# Side-chain replacements in a nanobody against a putative pterin-4-alpha-carbinolamine dehydratase

The target was a putative pterin-4-alpha-carbinolamine dehydratase from Pontibacillus.

Target sequence: MSTLSQTEIKQKHEDIPQWEVKDEVEIERVYTFAQYKDGLEFVQQIGTIADEKDHHPSIRLEYKEVIVALTSHDVGGLTNRDFDLAQRFDEVYENRK

Starting nanobody, numbered sequentially along the chain: QVQLQESGGGLVQPGGSLRLSCAASGFKFKFSAMSWVRQAPGEGREWVSYISDSGTVTYYADSVKGRFTIARDNVKNTLYLLMDSLKSDDTAVYYCARVRLRRNSGRIVLEFDVWGQGTQVTVSS

In silico complex, binder last:
């Protein structure tokens, strides 16, 4: 597995517009919530998905935010796994209405 | 092409109400967080309100809390600002903007990457 090209990153980024691409090697999103418990539940949901996919983000749980970062450490950059997982997390967030 | 177009501005008396609309096209609106930002004559831009892509989280500037309501319709790709109890200080050009929350040195800040043309709201007797 190799890192994505800059063109591939731009294309994949269109599906996850709330994520920031950092230094072409990491993607990060801030998820915001009305209550702390909603963020906690979200962390549990995305943690379960991460385990299923055997690909794990960095997760920071704050009072009303959850900050999630993804990279493929084994290759030192971004791969399809990072973008696919980010998309799944965004779907979870959207469906929590 | 990515576009945001505001409408619904106008002249209103103090204490009156207006509803602003912002039509979005050319991007995935339902996956985008949105804000209203205003600019009074001779002033810089002032953030007014934020709504998350899901619509479940909203934030307001202190100057408008309790008077303004941000809303979105992801089927119609439209952002709204419902303005009640309008004051002369609310006179401004109102812009809708696509926004992202960013973490910067431990703080959450707003990053605006697409702007509309603006709609004028004038509050005078």

All structures and binding changes were computed from a prediction of each variant's interface, not measured.

## Step 1: D53->Y and Y59->N

Both replacements lay in the binder's CDR2. D53 formed a salt bridge with target R29 and rested against target Y93, close to E94, while Y59 only grazed target T32.

The pair was disfavored by the calculation, and the starting design remained the baseline. The variant could not be placed reliably on the target. Removing the charge opposite R29 was a plausible cause, but the two effects could not be separated.

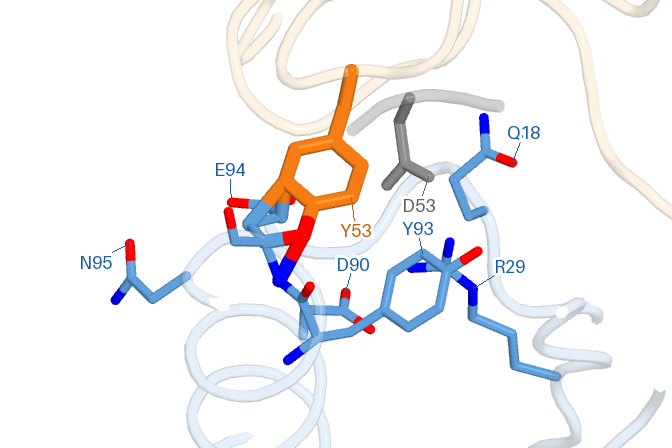
D53->Y, with the old side chain in gray, the new one in orange and target residues, including R29, Y93 and E94, in blue. Only one of the repeated predictions is pictured each time, with dashes for its possible hydrogen bonds; some don't hold up in repeat predictions, and the text doesn't count them.

## Step 2: S32->Y

S32, in CDR1, made only glancing contact with target P17 and Q18. With tyrosine there, computed binding was essentially unchanged, and the baseline stood.

The ring settled against P17, and binder F31 and R102 gained hydrogen bonds to Q18. However, binder K28 lost its salt bridge to target D15, and two CDR3 arginines lost packing, so gains and losses may have cancelled.

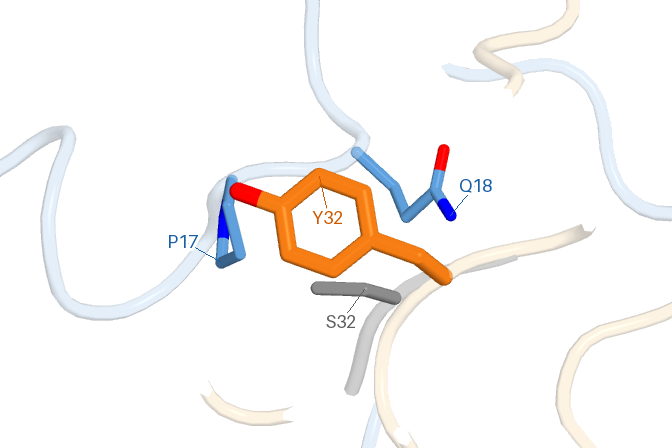
S32->Y beside target P17 and Q18.

## Step 3: A33->V and I108->D

A33 in CDR1 lightly brushed target Q18, and I108 in CDR3 lay against target V30 and E65. Computed binding went down, and neither replacement was kept.

No dependable binding geometry emerged. An aspartate would probably sit poorly between a nonpolar valine and a negative glutamate, although the added bulk at position 33 could also have contributed.

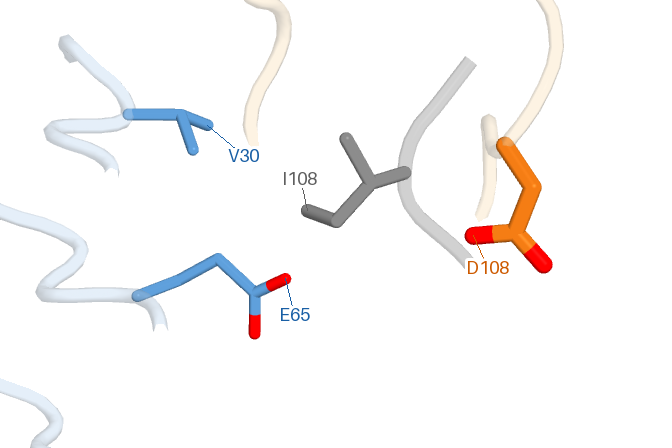
I108->D, overlaid on the baseline's pose, with target V30 and E65.

## Step 4: S54->N and V99->A

S54 in CDR2 touched target K97, and V99 in CDR3 used its backbone to hydrogen-bond to target Q18. The calculation strongly favored this pair, which entered the baseline.

N54 hydrogen-bonded to the backbone of target Y93 and R96 and lay against Y93 and E94. A99 kept the bond to Q18. Binder D53 was no longer near the like charge of E94, though binder R100 lost a bond to target P17. The longer reach of the asparagine amide may have helped, but neither replacement was tested alone.

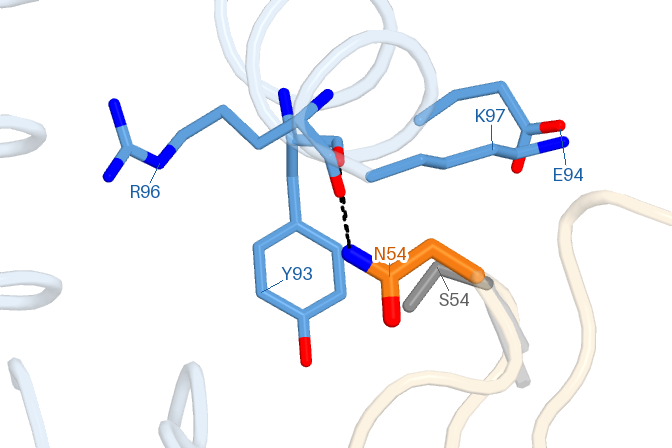
S54->N among target Y93, E94, R96 and K97.

## Step 5: N104->R

N104, in CDR3, had no persistent partner on the target. Computed binding went up with arginine, and the replacement was carried forward.

R104 formed a salt bridge with target E20, and binder R100 and R102 gained hydrogen bonds to the target backbone at P17 and Q18, although R100 gave up other contacts. A long, positive side chain apparently reached an acidic group that asparagine could not use.

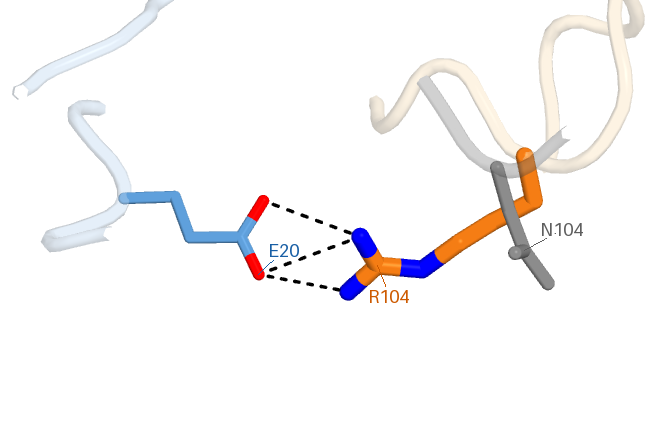
N104->R with target E20.

## Step 6: R104->Y

The arginine paired with target E20 was next exchanged for tyrosine. This was disfavored by the calculation, so R104 stayed.

Y104 found no lasting contact, and binder Y59 lost a hydrogen bond that it had by then formed with target T32. With both neutral residues ranking below arginine, charge seemed more useful here than bulk.

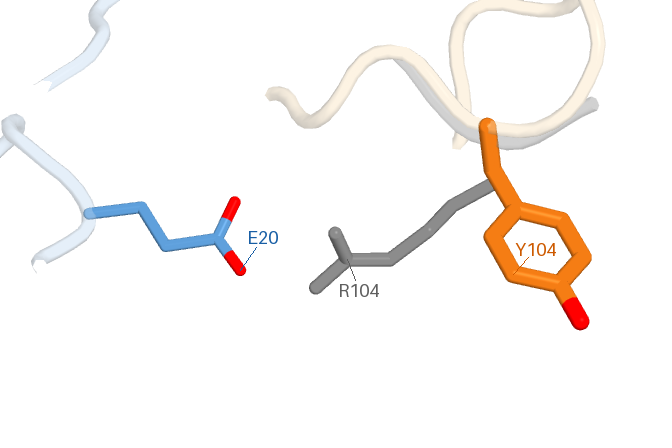
R104->Y with target E20.

## Step 7: Y59->H and R98->K

Y59 hydrogen-bonded to target T32, while R98 in CDR3 scarcely reached target P17. Computed binding fell, and the baseline was retained.

H59 only skimmed T32, K98 had no stable contact, and binder R100 lost its bond to the P17 backbone. Histidine may have been too short to stand in for the tyrosine hydroxyl, or lysine may have supported the loop less well.

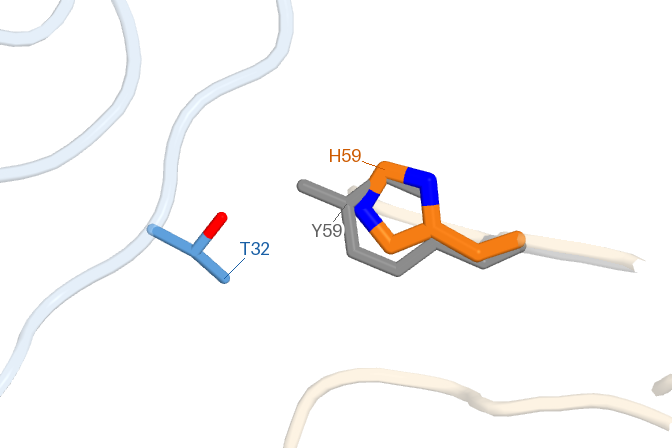
Y59->H near target T32.

## Step 8: N54->D and R102->L

N54 bonded to the backbone of target Y93 and touched Y93 and E94. R102 in CDR3 made a salt bridge with target E20 and a hydrogen bond to the target's Q18 backbone. Computed binding dropped sharply, and the pair was set aside.

D54 gained a salt bridge with target R96 but lost the Y93 bond. L102 still lay against E20 without either polar interaction, and binder K28 parted from target D15. The new ion pair apparently could not offset these losses, which could not be assigned to one replacement.

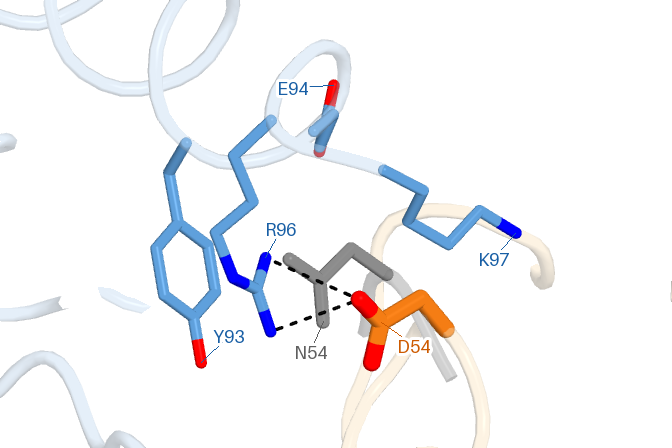
N54->D among target Y93, E94, R96 and K97.

## Step 9: V57->A and A99->V

V57 in CDR2 sat against target T32 and F33, and A99 made the backbone bond to target Q18. The calculation was about indifferent to the pair, so V57 and A99 remained.

The binder shifted on the target, leaving neither new residue in steady contact. Binder D53 gained a salt bridge to target R96 and binder F31 a backbone bond to Q18, while binder K28 lost target D15. The altered pose may have compensated for the missing contacts.

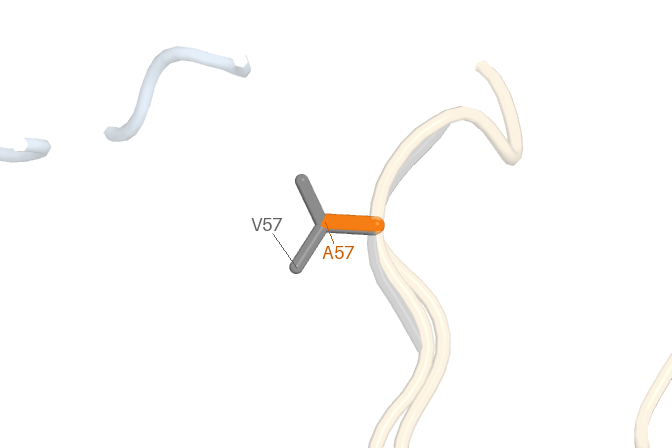
V57->A, with the old binder overlaid on the new pose and no target residue near enough to draw.

## Step 10: S52->I and L101->Y

S52 in CDR2 lay at the edge of contact with target T32 and Y93, and L101 in CDR3 covered target V30 and T32. The variant was strongly disfavored by the calculation and was not kept.

I52 remained marginal, and Y101 touched the same residues as leucine had. Binder K28 and F31, in CDR1, lost packing, although D53 and I108 gained contacts. Two larger side chains might have tilted the binder, but the local contacts did not explain so large a fall.

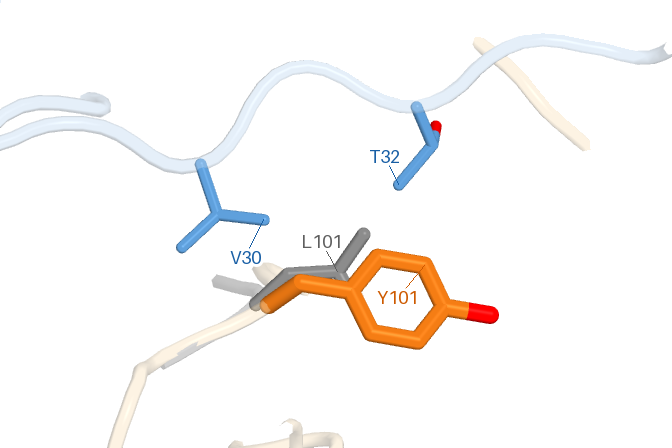
L101->Y with target V30 and T32.

## Step 11: D53->Q

D53, the partner of target R29 and neighbor of target Y93, was now replaced alone. Computed binding went down, leaving aspartate in the baseline.

Q53 touched target Q18 and held R29 by a hydrogen bond in place of the salt bridge. Next to it, binder N54 lost its bond to Y93. Consistent with step 1, this suggested that a negative charge suited the site better than a neutral polar group.

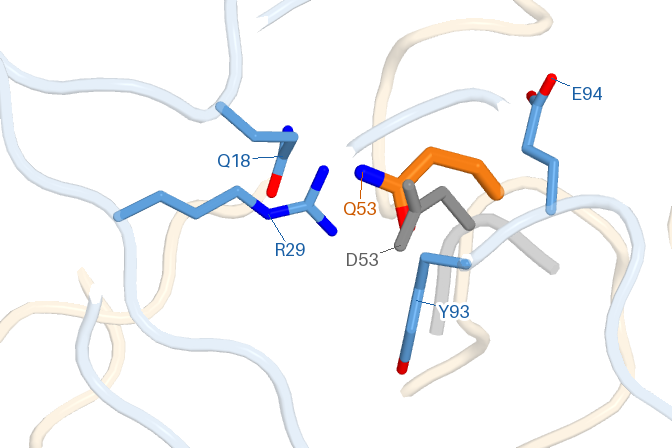
D53->Q with target Q18, R29, Y93 and E94.

## Step 12: L101->S

Serine took the place of the leucine lying across target V30 and T32. The calculation disfavored it, and L101 was retained.

S101 reached only V30. Binder V57 and Y59 also lost their hold on T32, although binder Y50 gained a hydrogen bond to it. A small polar side chain probably covered this strand less well than leucine.

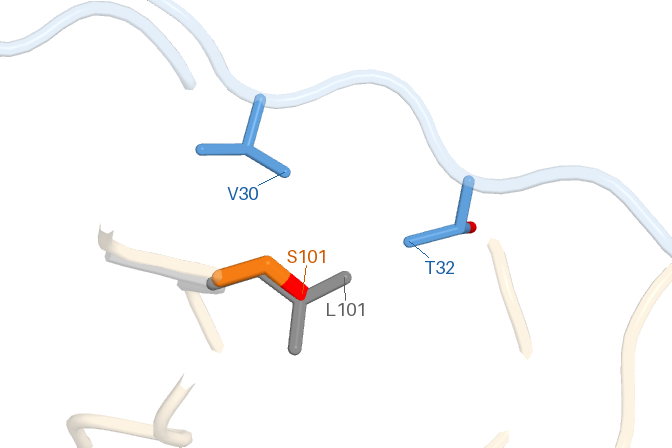
L101->S with target V30 and T32.

## Step 13: S32->A and R102->Y

S32 was barely within reach of target P17 and Q18, whereas R102 engaged both target E20 and the Q18 backbone. Computed binding declined, and neither replacement went forward.

A32 stayed peripheral. Y102 leaned on E20 but, like leucine in step 8, made neither the salt bridge nor the backbone bond. Losing arginine was the likelier cause, though position 102 was never changed alone.

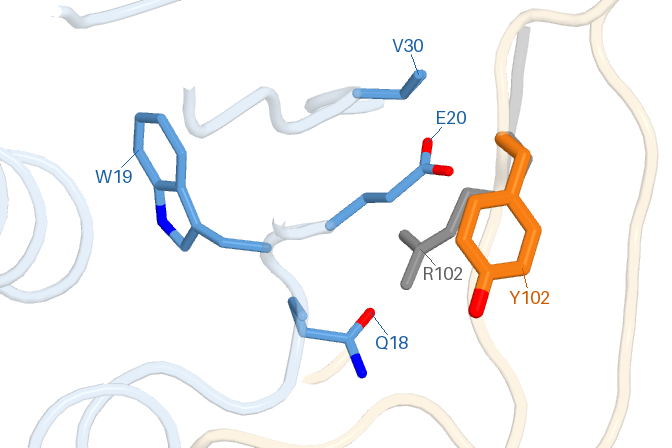
R102->Y with target Q18, W19, E20 and V30.

## Step 14: F31->K and R100->F

F31 in CDR1 contacted target P17, D90, E91 and E94, and R100 in CDR3 hydrogen-bonded to the P17 backbone. Computed binding rose, and both replacements joined the baseline.

K31 kept only the P17 contact, and F100 rested on target Q18. Binder Y50 and I108 gained packing against target T32 and I67, respectively, while binder K28, N54 and T56 lost some. Lysine may have suited the acidic surroundings better than phenylalanine, but it formed no salt bridge, and the contacts did not clearly explain the gain.

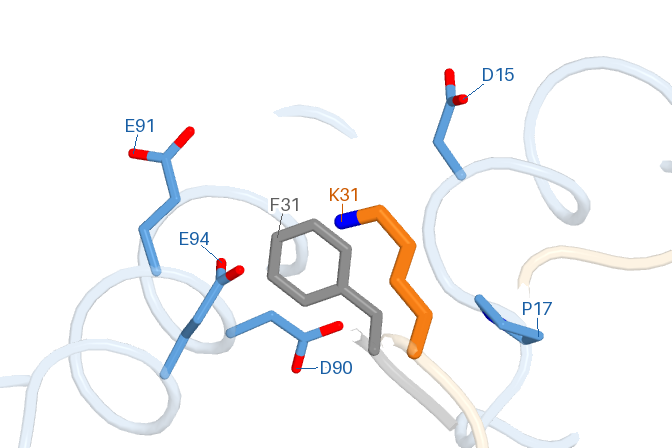
F31->K with target D15, P17, D90, E91 and E94.

## Step 15: N54->Y

N54 lay against target Y93 and bonded to its backbone. Tyrosine left computed binding about level, so asparagine stayed.

Y54 rested on target E94 instead, and binder K31 gained a hydrogen bond to the backbone of target D15. The Y93 bond therefore appeared replaceable when other contacts made up for it.

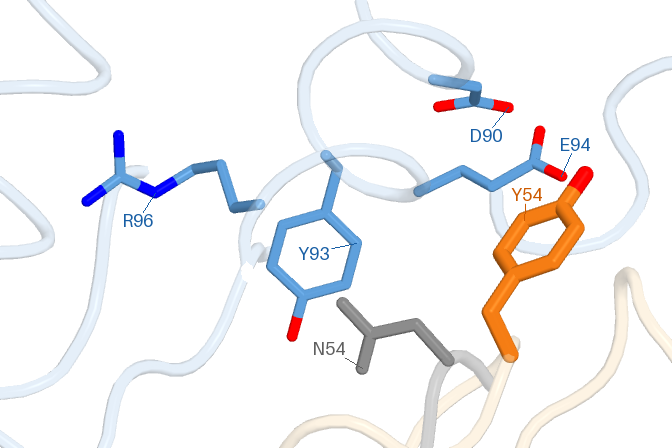
N54->Y with target D90, Y93, E94 and R96.

## Step 16: K28->R and A33->K

In CDR1, K28 formed the salt bridge with target D15, and A33 just brushed target Q18. Computed binding went down steeply, and the baseline was unchanged.

The prediction gave no trustworthy pose from which to read contacts. Since arginine preserved the charge at position 28, crowding by lysine at position 33 was a reasonable guess. That would also fit step 3, though neither step isolated the position.

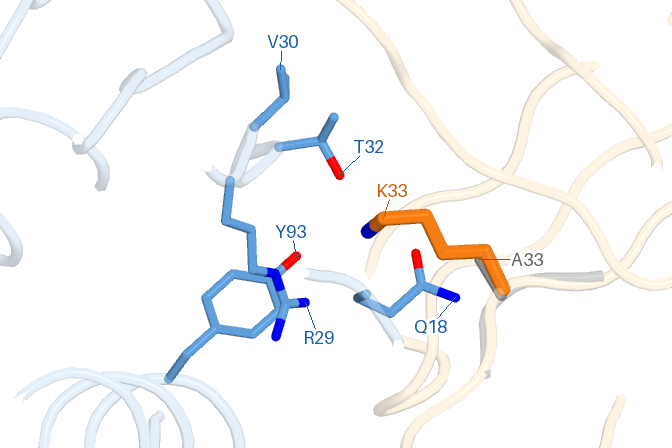
A33->K with target Q18, R29, V30, T32 and Y93.

## The final design and the target's preferences

The best design was the baseline from step 14, carrying F31->K, S54->N, V99->A, R100->F and N104->R. The calculation favored it strongly over the start, and its interface was predicted with confidence.

Final sequence: QVQLQESGGGLVQPGGSLRLSCAASGFKFKKSAMSWVRQAPGEGREWVSYISDNGTVTYYADSVKGRFTIARDNVKNTLYLLMDSLKSDDTAVYYCARAFLRRRSGRIVLEFDVWGQGTQVTVSS

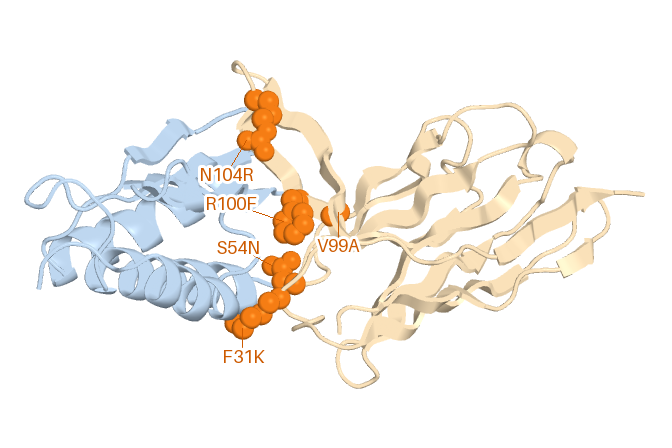
The whole final complex, with the target in pale blue, the binder in pale orange and side chains that differ from the start as orange spheres.

The predictions favored complementary charges, most clearly aspartate at binder position 53, facing target R29, and arginine at 104, facing target E20. With less direct evidence, they supported keeping binder R102 near target Q18 and E20, and binder K28 opposite target D15.

On the target's strand surface around V30, T32 and I67, the favored design placed the aliphatic side chains L101 and I108, with binder V57 alongside and Y59 hydrogen-bonding to T32. Binder position 54 accepted asparagine or tyrosine, and K31 and F100 were favored as a pair.

The calculation argued against neutral replacements at binder positions 53 and 104 and against serine at 101. Paired replacements also cautioned against removing R102 or Y59, enlarging A33, adding bulk at both 52 and 101, and placing an acid at 108.